Target: Knr4/Smi1-like domain-containing protein, from Bacillales

Target sequence: MITKELIIDFINKHANPHDFTGGINEEKIKKIEEDLQTSLPESYKWFLRNYGSGGSFGVEILGHGLVSPEVVEFTKDYRELYNLPNHIVVVVEVDAFAYCLDTQKMDDGECPVVTWVYQSGYDHQKASNFLEFLWEYLNQAKEDWYEEE

Starting binder sequence: REEIAKRILKRLLERLYPDERYREVIERYVGIDPLDPENRKEYERLRGRLNANLKFRYLLAYFRRAAPFFIAGKISEETLEEVAEEIVEAAQ

This is the structural model for those sequences.
Amino acid sequence: MITKELIIDFINKHANPHDFTGGINEEKIKKIEEDLQTSLPESYKWFLRNYGSGGSFGVEILGHGLVSPEVVEFTKDYRELYNLPNHIVVVVEVDAFAYCLDTQKMDDGECPVVTWVYQSGYDHQKASNFLEFLWEYLNQAKEDWYEEE
Amino acid sequence: REEIAKRILKRLLERLYPDERYREVIERYVGIDPLDPENRKEYERLRGRLNANLKFRYLLAYFRRAAPFFIAGKISEETLEEVAEEIVEAAQ
Repeated sequence: MITKELIIDFINKHANPHDFTGGINEEKIKKIEEDLQTSLPESYKWFLRNYGSGGSFGVEILGHGLVSPEVVEFTKDYRELYNLPNHIVVVVEVDAFAYCLDTQKMDDGECPVVTWVYQSGYDHQKASNFLEFLWEYLNQAKEDWYEEE
Repeated sequence: REEIAKRILKRLLERLYPDERYREVIERYVGIDPLDPENRKEYERLRGRLNANLKFRYLLAYFRRAAPFFIAGKISEETLEEVAEEIVEAAQ
């Protein structure tokens, strides 16, 4: 089971200055949910509250940056461009596909993270929830980072 | 349209990363098909290396937002080139 403490310890050990843009308050989180017209899982809201956006090892989790909520901007762009359903929220963008929260499958305040291919839609479940996704994604990026050295 | 976007992106990345160490990373990144499942791990790894520069990571996000609109025909090639030029100017 992936806990917030595991993520916090990982980030404290490995993060460089400016890897994360910084947490946001509850009013901004509520605004994000209103703008997206869907509810967010508790673990992703925890990430917004404590980190905002970003990641170590080249990871770029979409959230709320220094100026604007990129999670809203990219998600709305994809709704316009690719007819992304309103219950799909883009949290990682990788040019041809994205990792997204599937908020229609909310259960006990959490929902799965799925792979969404822009031209064909839903591809597969990437993780059972956002904490599991974040842990696996950061660790994979760390391994890739040091293998290149 | 996709090929044009890749060409503009390649030139943008070469201007941000003029060091020869990045030349192969850039050529591989723009040249492989990210929709091919066999390429996904390598594509993400190459993306991560290009995101390692914190300043360029945030600047490149503007291009990544604009390029899909160009590919969809909603903005012009000139507009996408202007986005790339503004990124280069901001990076200096």

All structures and effects on binding described here are computed predictions, not measurements.

## Mutant 1

Binder A61, in helix 4, only grazes target E60 and F74. What does A61->Q do to the starting design, our first baseline?

Result: The substitution is predicted to strengthen binding and joins the baseline. Q61 hydrogen-bonds to target E60 and packs against both residues, probably because glutamine spans a gap that alanine cannot.

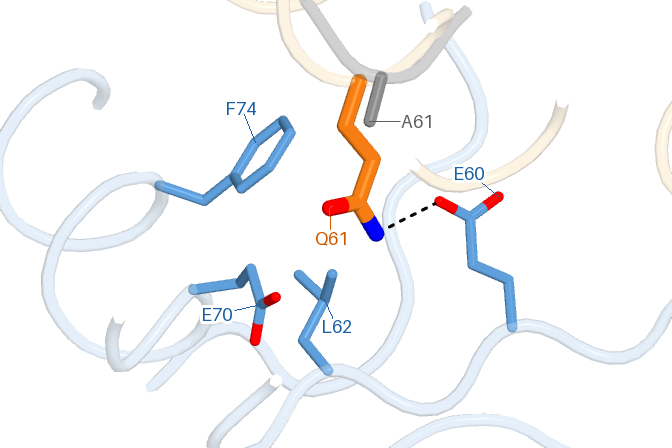
A61->Q with target E60 and F74; close-ups show the old side chain in gray, the new in orange and the target in blue. Dashes in these pictures mark polar contacts in a single prediction; some don't hold up in repeat predictions, and the text doesn't count them.

## Mutant 2

Binder E2, in helix 1, has no steady contact, while R45, in helix 3, lies against target D144 and forms a salt bridge with E148. How do E2->R and R45->K fare together?

Result: Computed binding goes up, and both are kept. R2 brushes target Y118, and K45 adds a salt bridge to E147. Either could be responsible; added positive charge may also suit this acidic target.

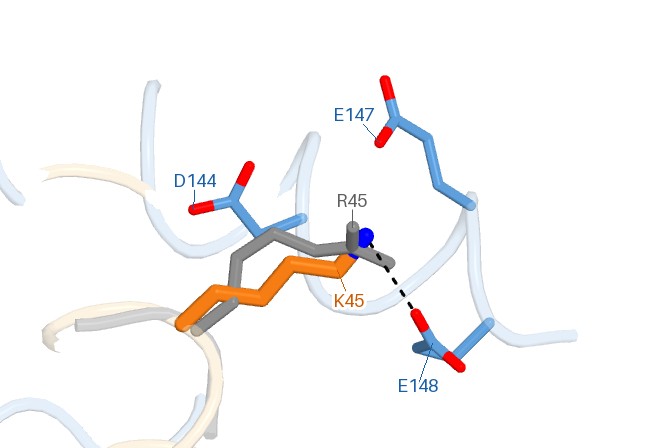
R45->K with target D144, E147 and E148.

## Mutant 3

Binder G48, in helix 3, skims target F57, G58 and W145, while F69, in helix 4, packs against D77, E80 and L81. What follows from G48->R and F69->K?

Result: Predicted binding holds level, so the baseline stays. R48 gains a hydrogen bond to target Y137 and a salt bridge to D144, and K69 trades packing for a bridge to D77. Binder K45 loses its bridge to target E147, so gains and losses may cancel.

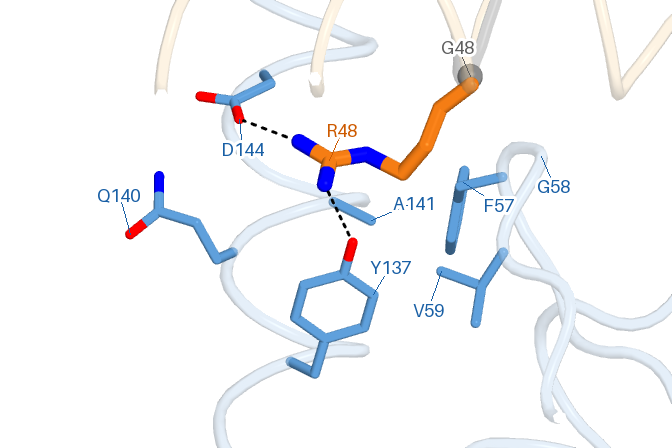
G48->R with target G58, V59, Y137, A141 and D144.

## Mutant 4

Binder L54, early in helix 4, rests on target H18 and D19; I32, in a loop, and V88, in helix 5, make no steady contact. What about I32->L, L54->P and V88->L?

Result: This mutant is expected to be a stronger binder and becomes the baseline. P54 touches only target H18, and neither leucine engages the target, so contacts do not explain the gain. Proline may steady the start of the helix, but its effect is not isolated.

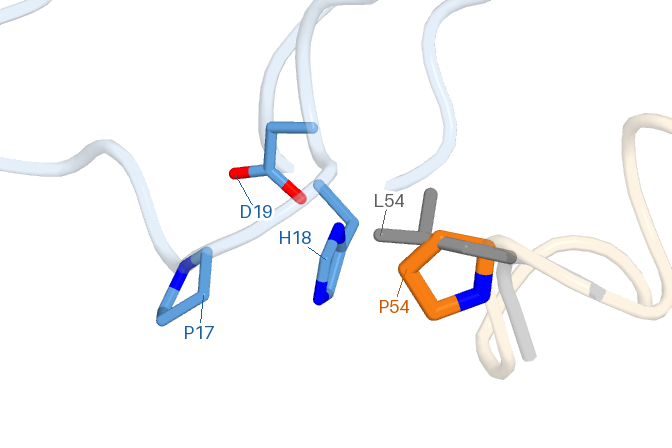
L54->P with target P17, H18 and D19.

## Mutant 5

Binder K45 pairs with target E147, and loop residue K74 with E80. In helix 4, binder R57 hydrogen-bonds to the target backbone at D19, G55 and V59. How does the baseline respond to K45->R, R57->D and K74->Y?

Result: Computed binding drops sharply, and the model cannot place the binder reliably. R57->D is a plausible culprit, since aspartate cannot donate those hydrogen bonds and brings negative charge near target E60. The other substitutions may contribute.

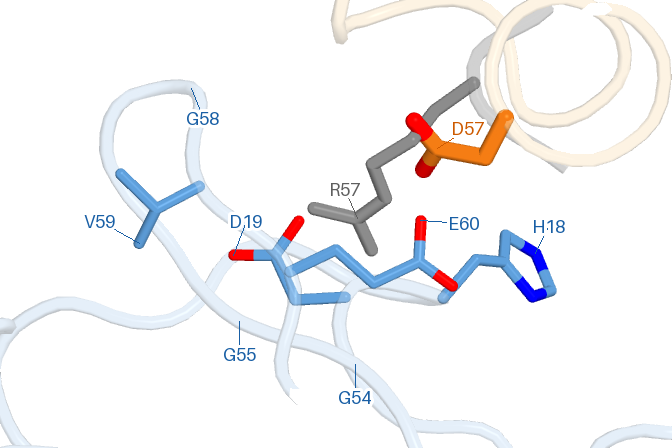
R57->D with target D19, G55, V59 and E60.

## Mutant 6

In helix 3, binder R40 packs on target F97 and pairs with D123, while R49 has no steady partner. Binder Y58, in helix 4, hydrogen-bonds to the target's D19 backbone and leans on T21. What do R40->M, R49->N and Y58->Q bring?

Result: They are predicted to weaken binding greatly. M40 retains the packing without the salt bridge, N49 touches target E148, and Q58 loses hold. Both the missing tyrosine and the reduced positive charge could matter.

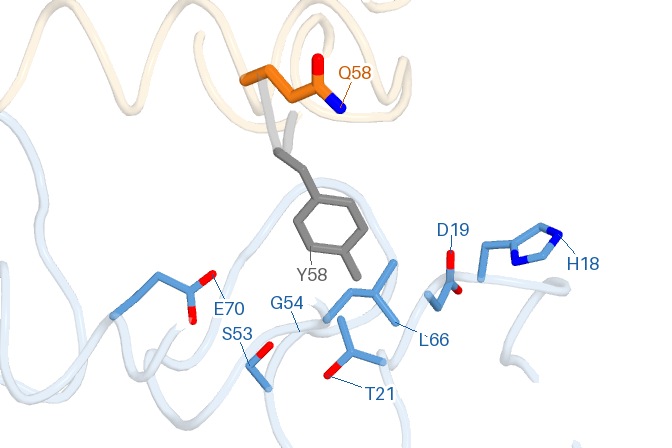
Y58->Q with target H18, D19 and T21.

## Mutant 7

Binder R64, in helix 4, forms a salt bridge with target E60. What happens with R64->E?

Result: This substitution alone is predicted to diminish binding severely. E64 sits close to target E60 and E93, and binder Y29 and R47 lose their bonds to target D95. Repulsion between like charges probably unsettles the surrounding network.

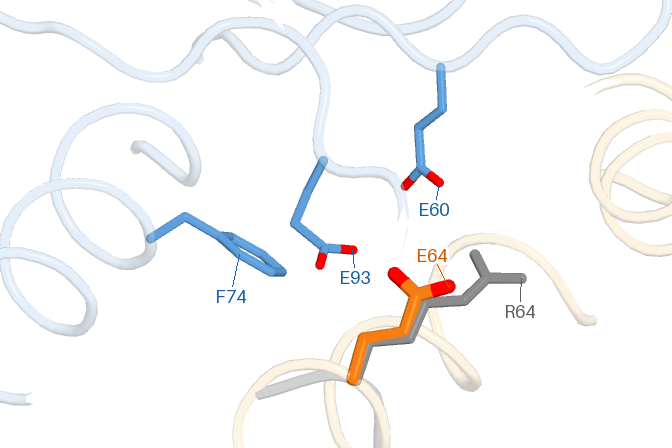
R64->E with target E60, F74 and E93.

## Mutant 8

Binder P54 rests on target H18, and F69 on target D77, E80 and L81. What is the effect of P54->V with F69->Q?

Result: A much weaker binder is expected. Neither new residue keeps a steady contact, the pose moves, and binder R57 lets go of the target backbone at D19 and G55. Loosening both ends of helix 4 together may be the cause.

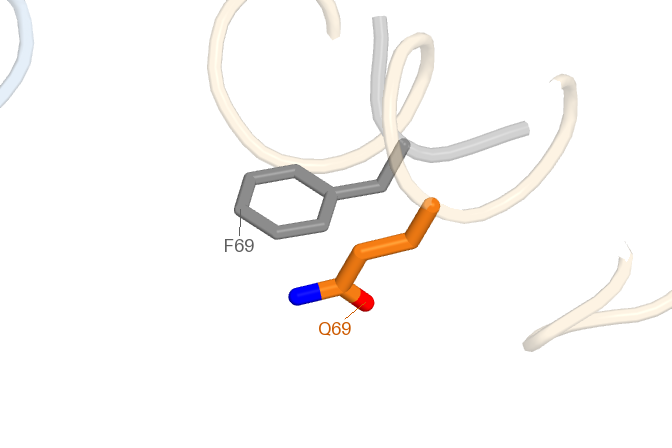
F69->Q, with the old binder laid onto the new pose and no target residue near enough to draw.

## Mutant 9

Binder P34, in a loop, touches target A96, and F69 packs around L81. Binder R47, in helix 3, forms salt bridges with target E60, E93 and D95. Where do P34->Q, R47->F and F69->V lead?

Result: Computed binding falls steeply, with no dependable pose. Phenylalanine cannot balance the acidic cluster around binder position 47, a likely reason, though the substitutions are not tested separately.

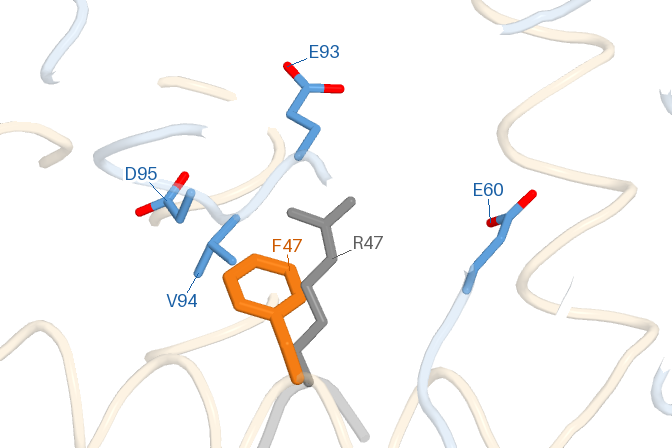
R47->F with target E60, E93, V94 and D95.

## Mutant 10

The ring of binder F69 lies across target D77, E80 and L81. What does F69->H do by itself?

Result: Predicted binding is essentially unchanged, and F69 stays. H69 still packs against target D77 and L81, suggesting that a smaller, more polar ring suffices on this partly charged surface.

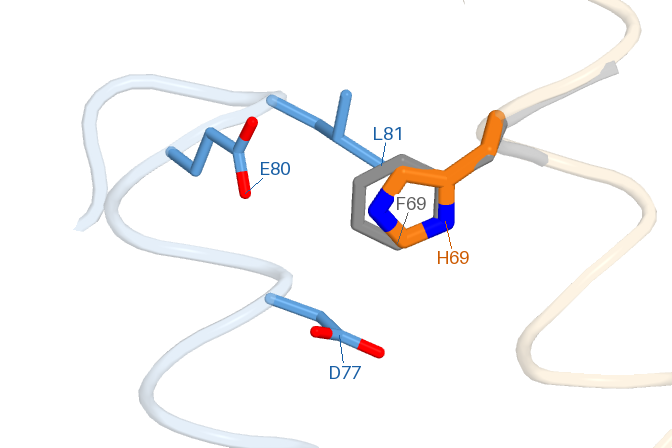
F69->H with target D77, E80 and L81.

## Mutant 11

Binder loop residue L35 touches target A96 and Y118, and F69 lies by D77, E80 and L81. Binder Y43, in helix 3, packs on target V94 and D95 and hydrogen-bonds to the latter. How do L35->D, Y43->F and F69->R compare?

Result: Computed binding barely moves, and none is kept. D35 makes only glancing contact, and F43 packs without the hydrogen bond. R69 bridges to target D77 and E80, perhaps offsetting those losses, although binder K74 loses its own bridge to E80.

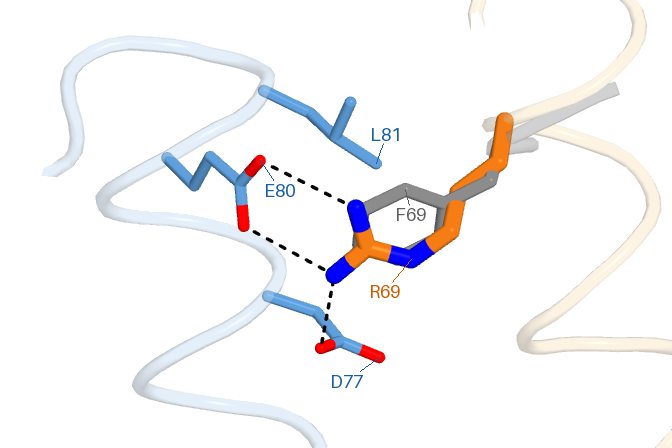
F69->R with target D77, E80 and L81.

## Mutant 12

Binder E44, in helix 3, packs against target V94, F97 and Y99 and hydrogen-bonds to Y99 and Y137. Binder Y58 holds target D19 and T21, and K74 pairs with E80. What comes of E44->S, Y58->M and K74->Q?

Result: The mutant is expected to be a far weaker binder, and its placement is uncertain. Serine is probably too short to reach the target tyrosines, but each substitution removes a bonding group, so the cause is unresolved.

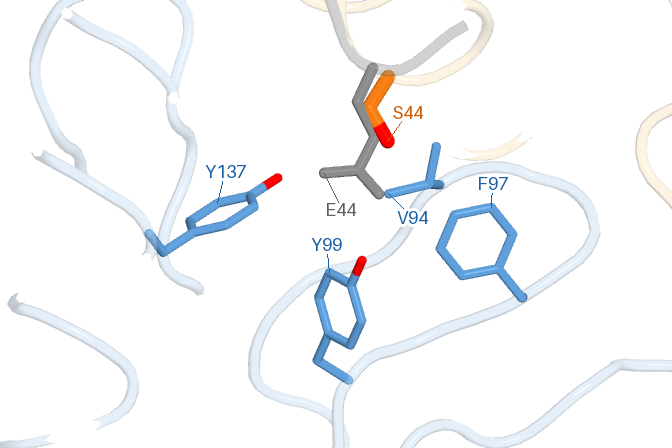
E44->S with target V94, F97, Y99 and Y137.

## Mutant 13

Binder R2, Y43 and Q61 hydrogen-bond to target Y118, D95 and E60, respectively. What changes with R2->E, Y43->F and Q61->R?

Result: Computed binding goes down a long way, and the binder repositions. All these hydrogen bonds disappear, with R61 pairing with target D77 instead. Since mutant 11 tolerates Y43->F, suspicion falls more on the other two substitutions.

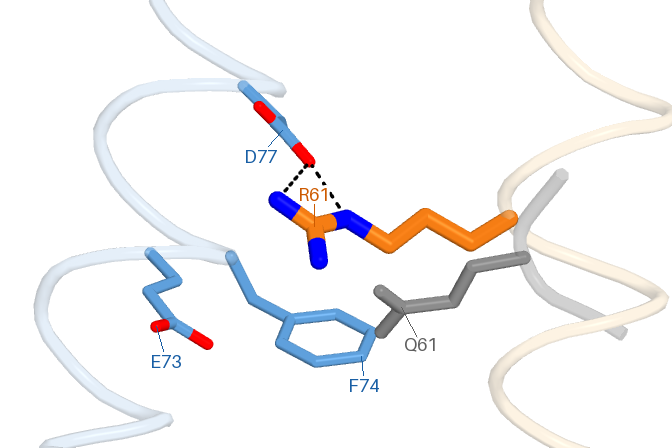
Q61->R with target E73, F74 and D77, the old binder laid onto the new pose.

## Mutant 14

Binder P34 contacts target A96, Y43 contacts V94 and D95, and K45 contacts D144 and E147. How do P34->Y, Y43->H and K45->R perform?

Result: They are predicted to weaken binding markedly. All still touch the target, though H43 loses V94 and R45 pairs with E148 rather than E147. Farther away, binder R57 loses its hydrogen bonds to target G55 and V59, hinting at a disturbed overall fit.

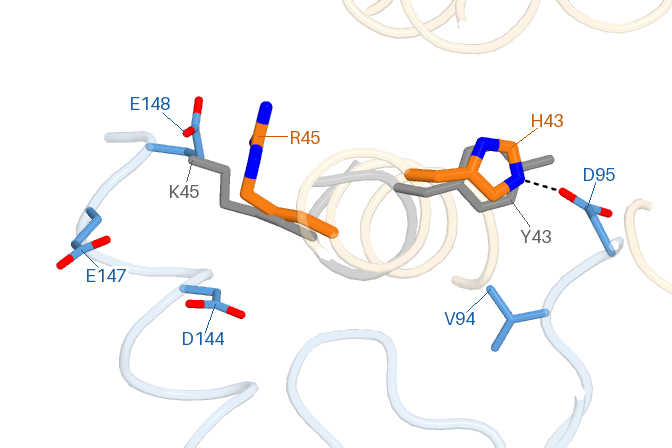
K45->R and Y43->H with target V94, D95, D144, E147 and E148.

## Mutant 15

Binder R49, in helix 3, has no lasting target contact. What does R49->K do?

Result: Predicted binding stays about the same, and R49 is retained. K49 merely grazes target E149, so the swap probably preserves charge at a position that contributes little directly.

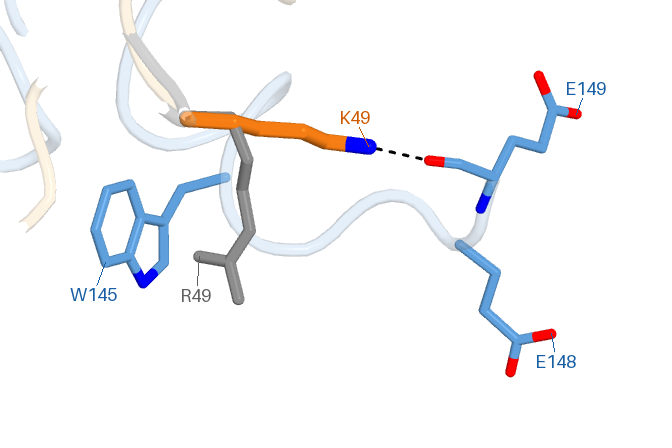
R49->K with target W145, E148 and E149.

## Mutant 16

Binder A52, in helix 3, lightly touches target W145. How does A52->Y turn out?

Result: It is predicted to diminish binding substantially. Y52 finds no steady partner, the pose shifts, and binder R57 loses the target backbone at D19 and G55. There may be too little room for a large ring here.

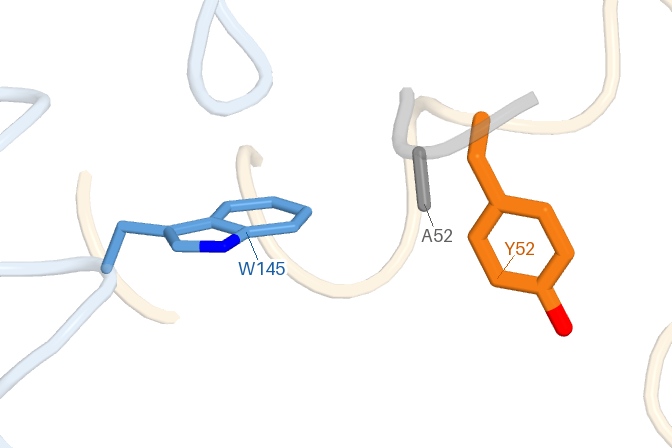
A52->Y with target W145.

## Mutant 17

Binder R65, in helix 4, packs on target E73 and F74 and forms salt bridges with E73 and D77. What is the outcome of R65->Q?

Result: Computed binding goes down sharply. Q65 only brushes target D77 and L81, and the binder shifts, again loosening its R57 backbone bonds. Arginine's charge and reach apparently help hold helix 4 in place.

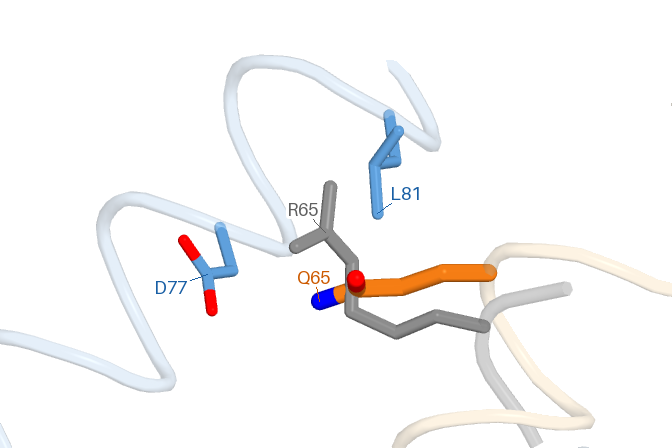
R65->Q with target D77 and L81, the old binder laid onto the new pose.

## What the predictions favor

The best design is mutant 4, carrying E2->R, I32->L, R45->K, L54->P, A61->Q and V88->L. It has a confidently modelled interface and is expected to be a much stronger binder than the start.

Final binder sequence: RREIAKRILKRLLERLYPDERYREVIERYVGLDPLDPENRKEYEKLRGRLNANPKFRYLLQYFRRAAPFFIAGKISEETLEEVAEEILEAAQ

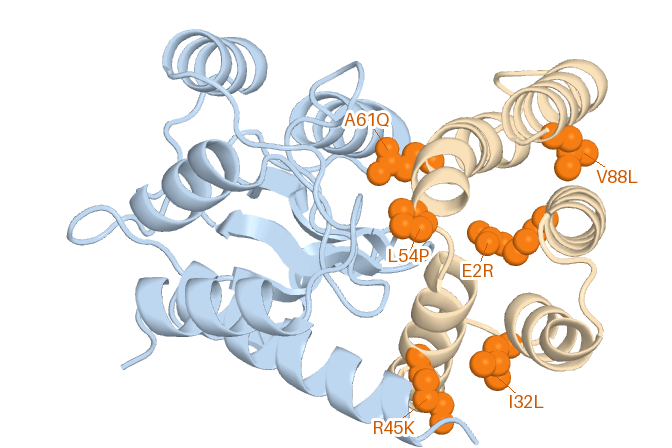
The final complex, with the target pale blue, the binder pale orange and side chains that differ from the start as orange spheres.

The predictions favor long, positive side chains facing the target's acidic patches. Single substitutions support binder R64 near target E60 and R65 near E73 and D77. They also support glutamine over alanine at binder position 61, beside target E60 and F74.

Evidence from combined substitutions is less direct. It favors keeping binder R47 in the target's E60, E93 and D95 cluster, R57 and Y58 bonded to the backbone around target D19, E44 reaching target Y99 and Y137, and R40 paired with target D123. Binder R2, K45 and P54 arrive in mutants with higher predicted binding, but without individual credit.

Binder position 49 accepts lysine, and position 69 accepts histidine or, alongside other changes, lysine or arginine. The predictions disfavor negative charge at binder position 64, a neutral glutamine at 65, a bulky ring at 52, and changes that pull R57 off the target's backbone.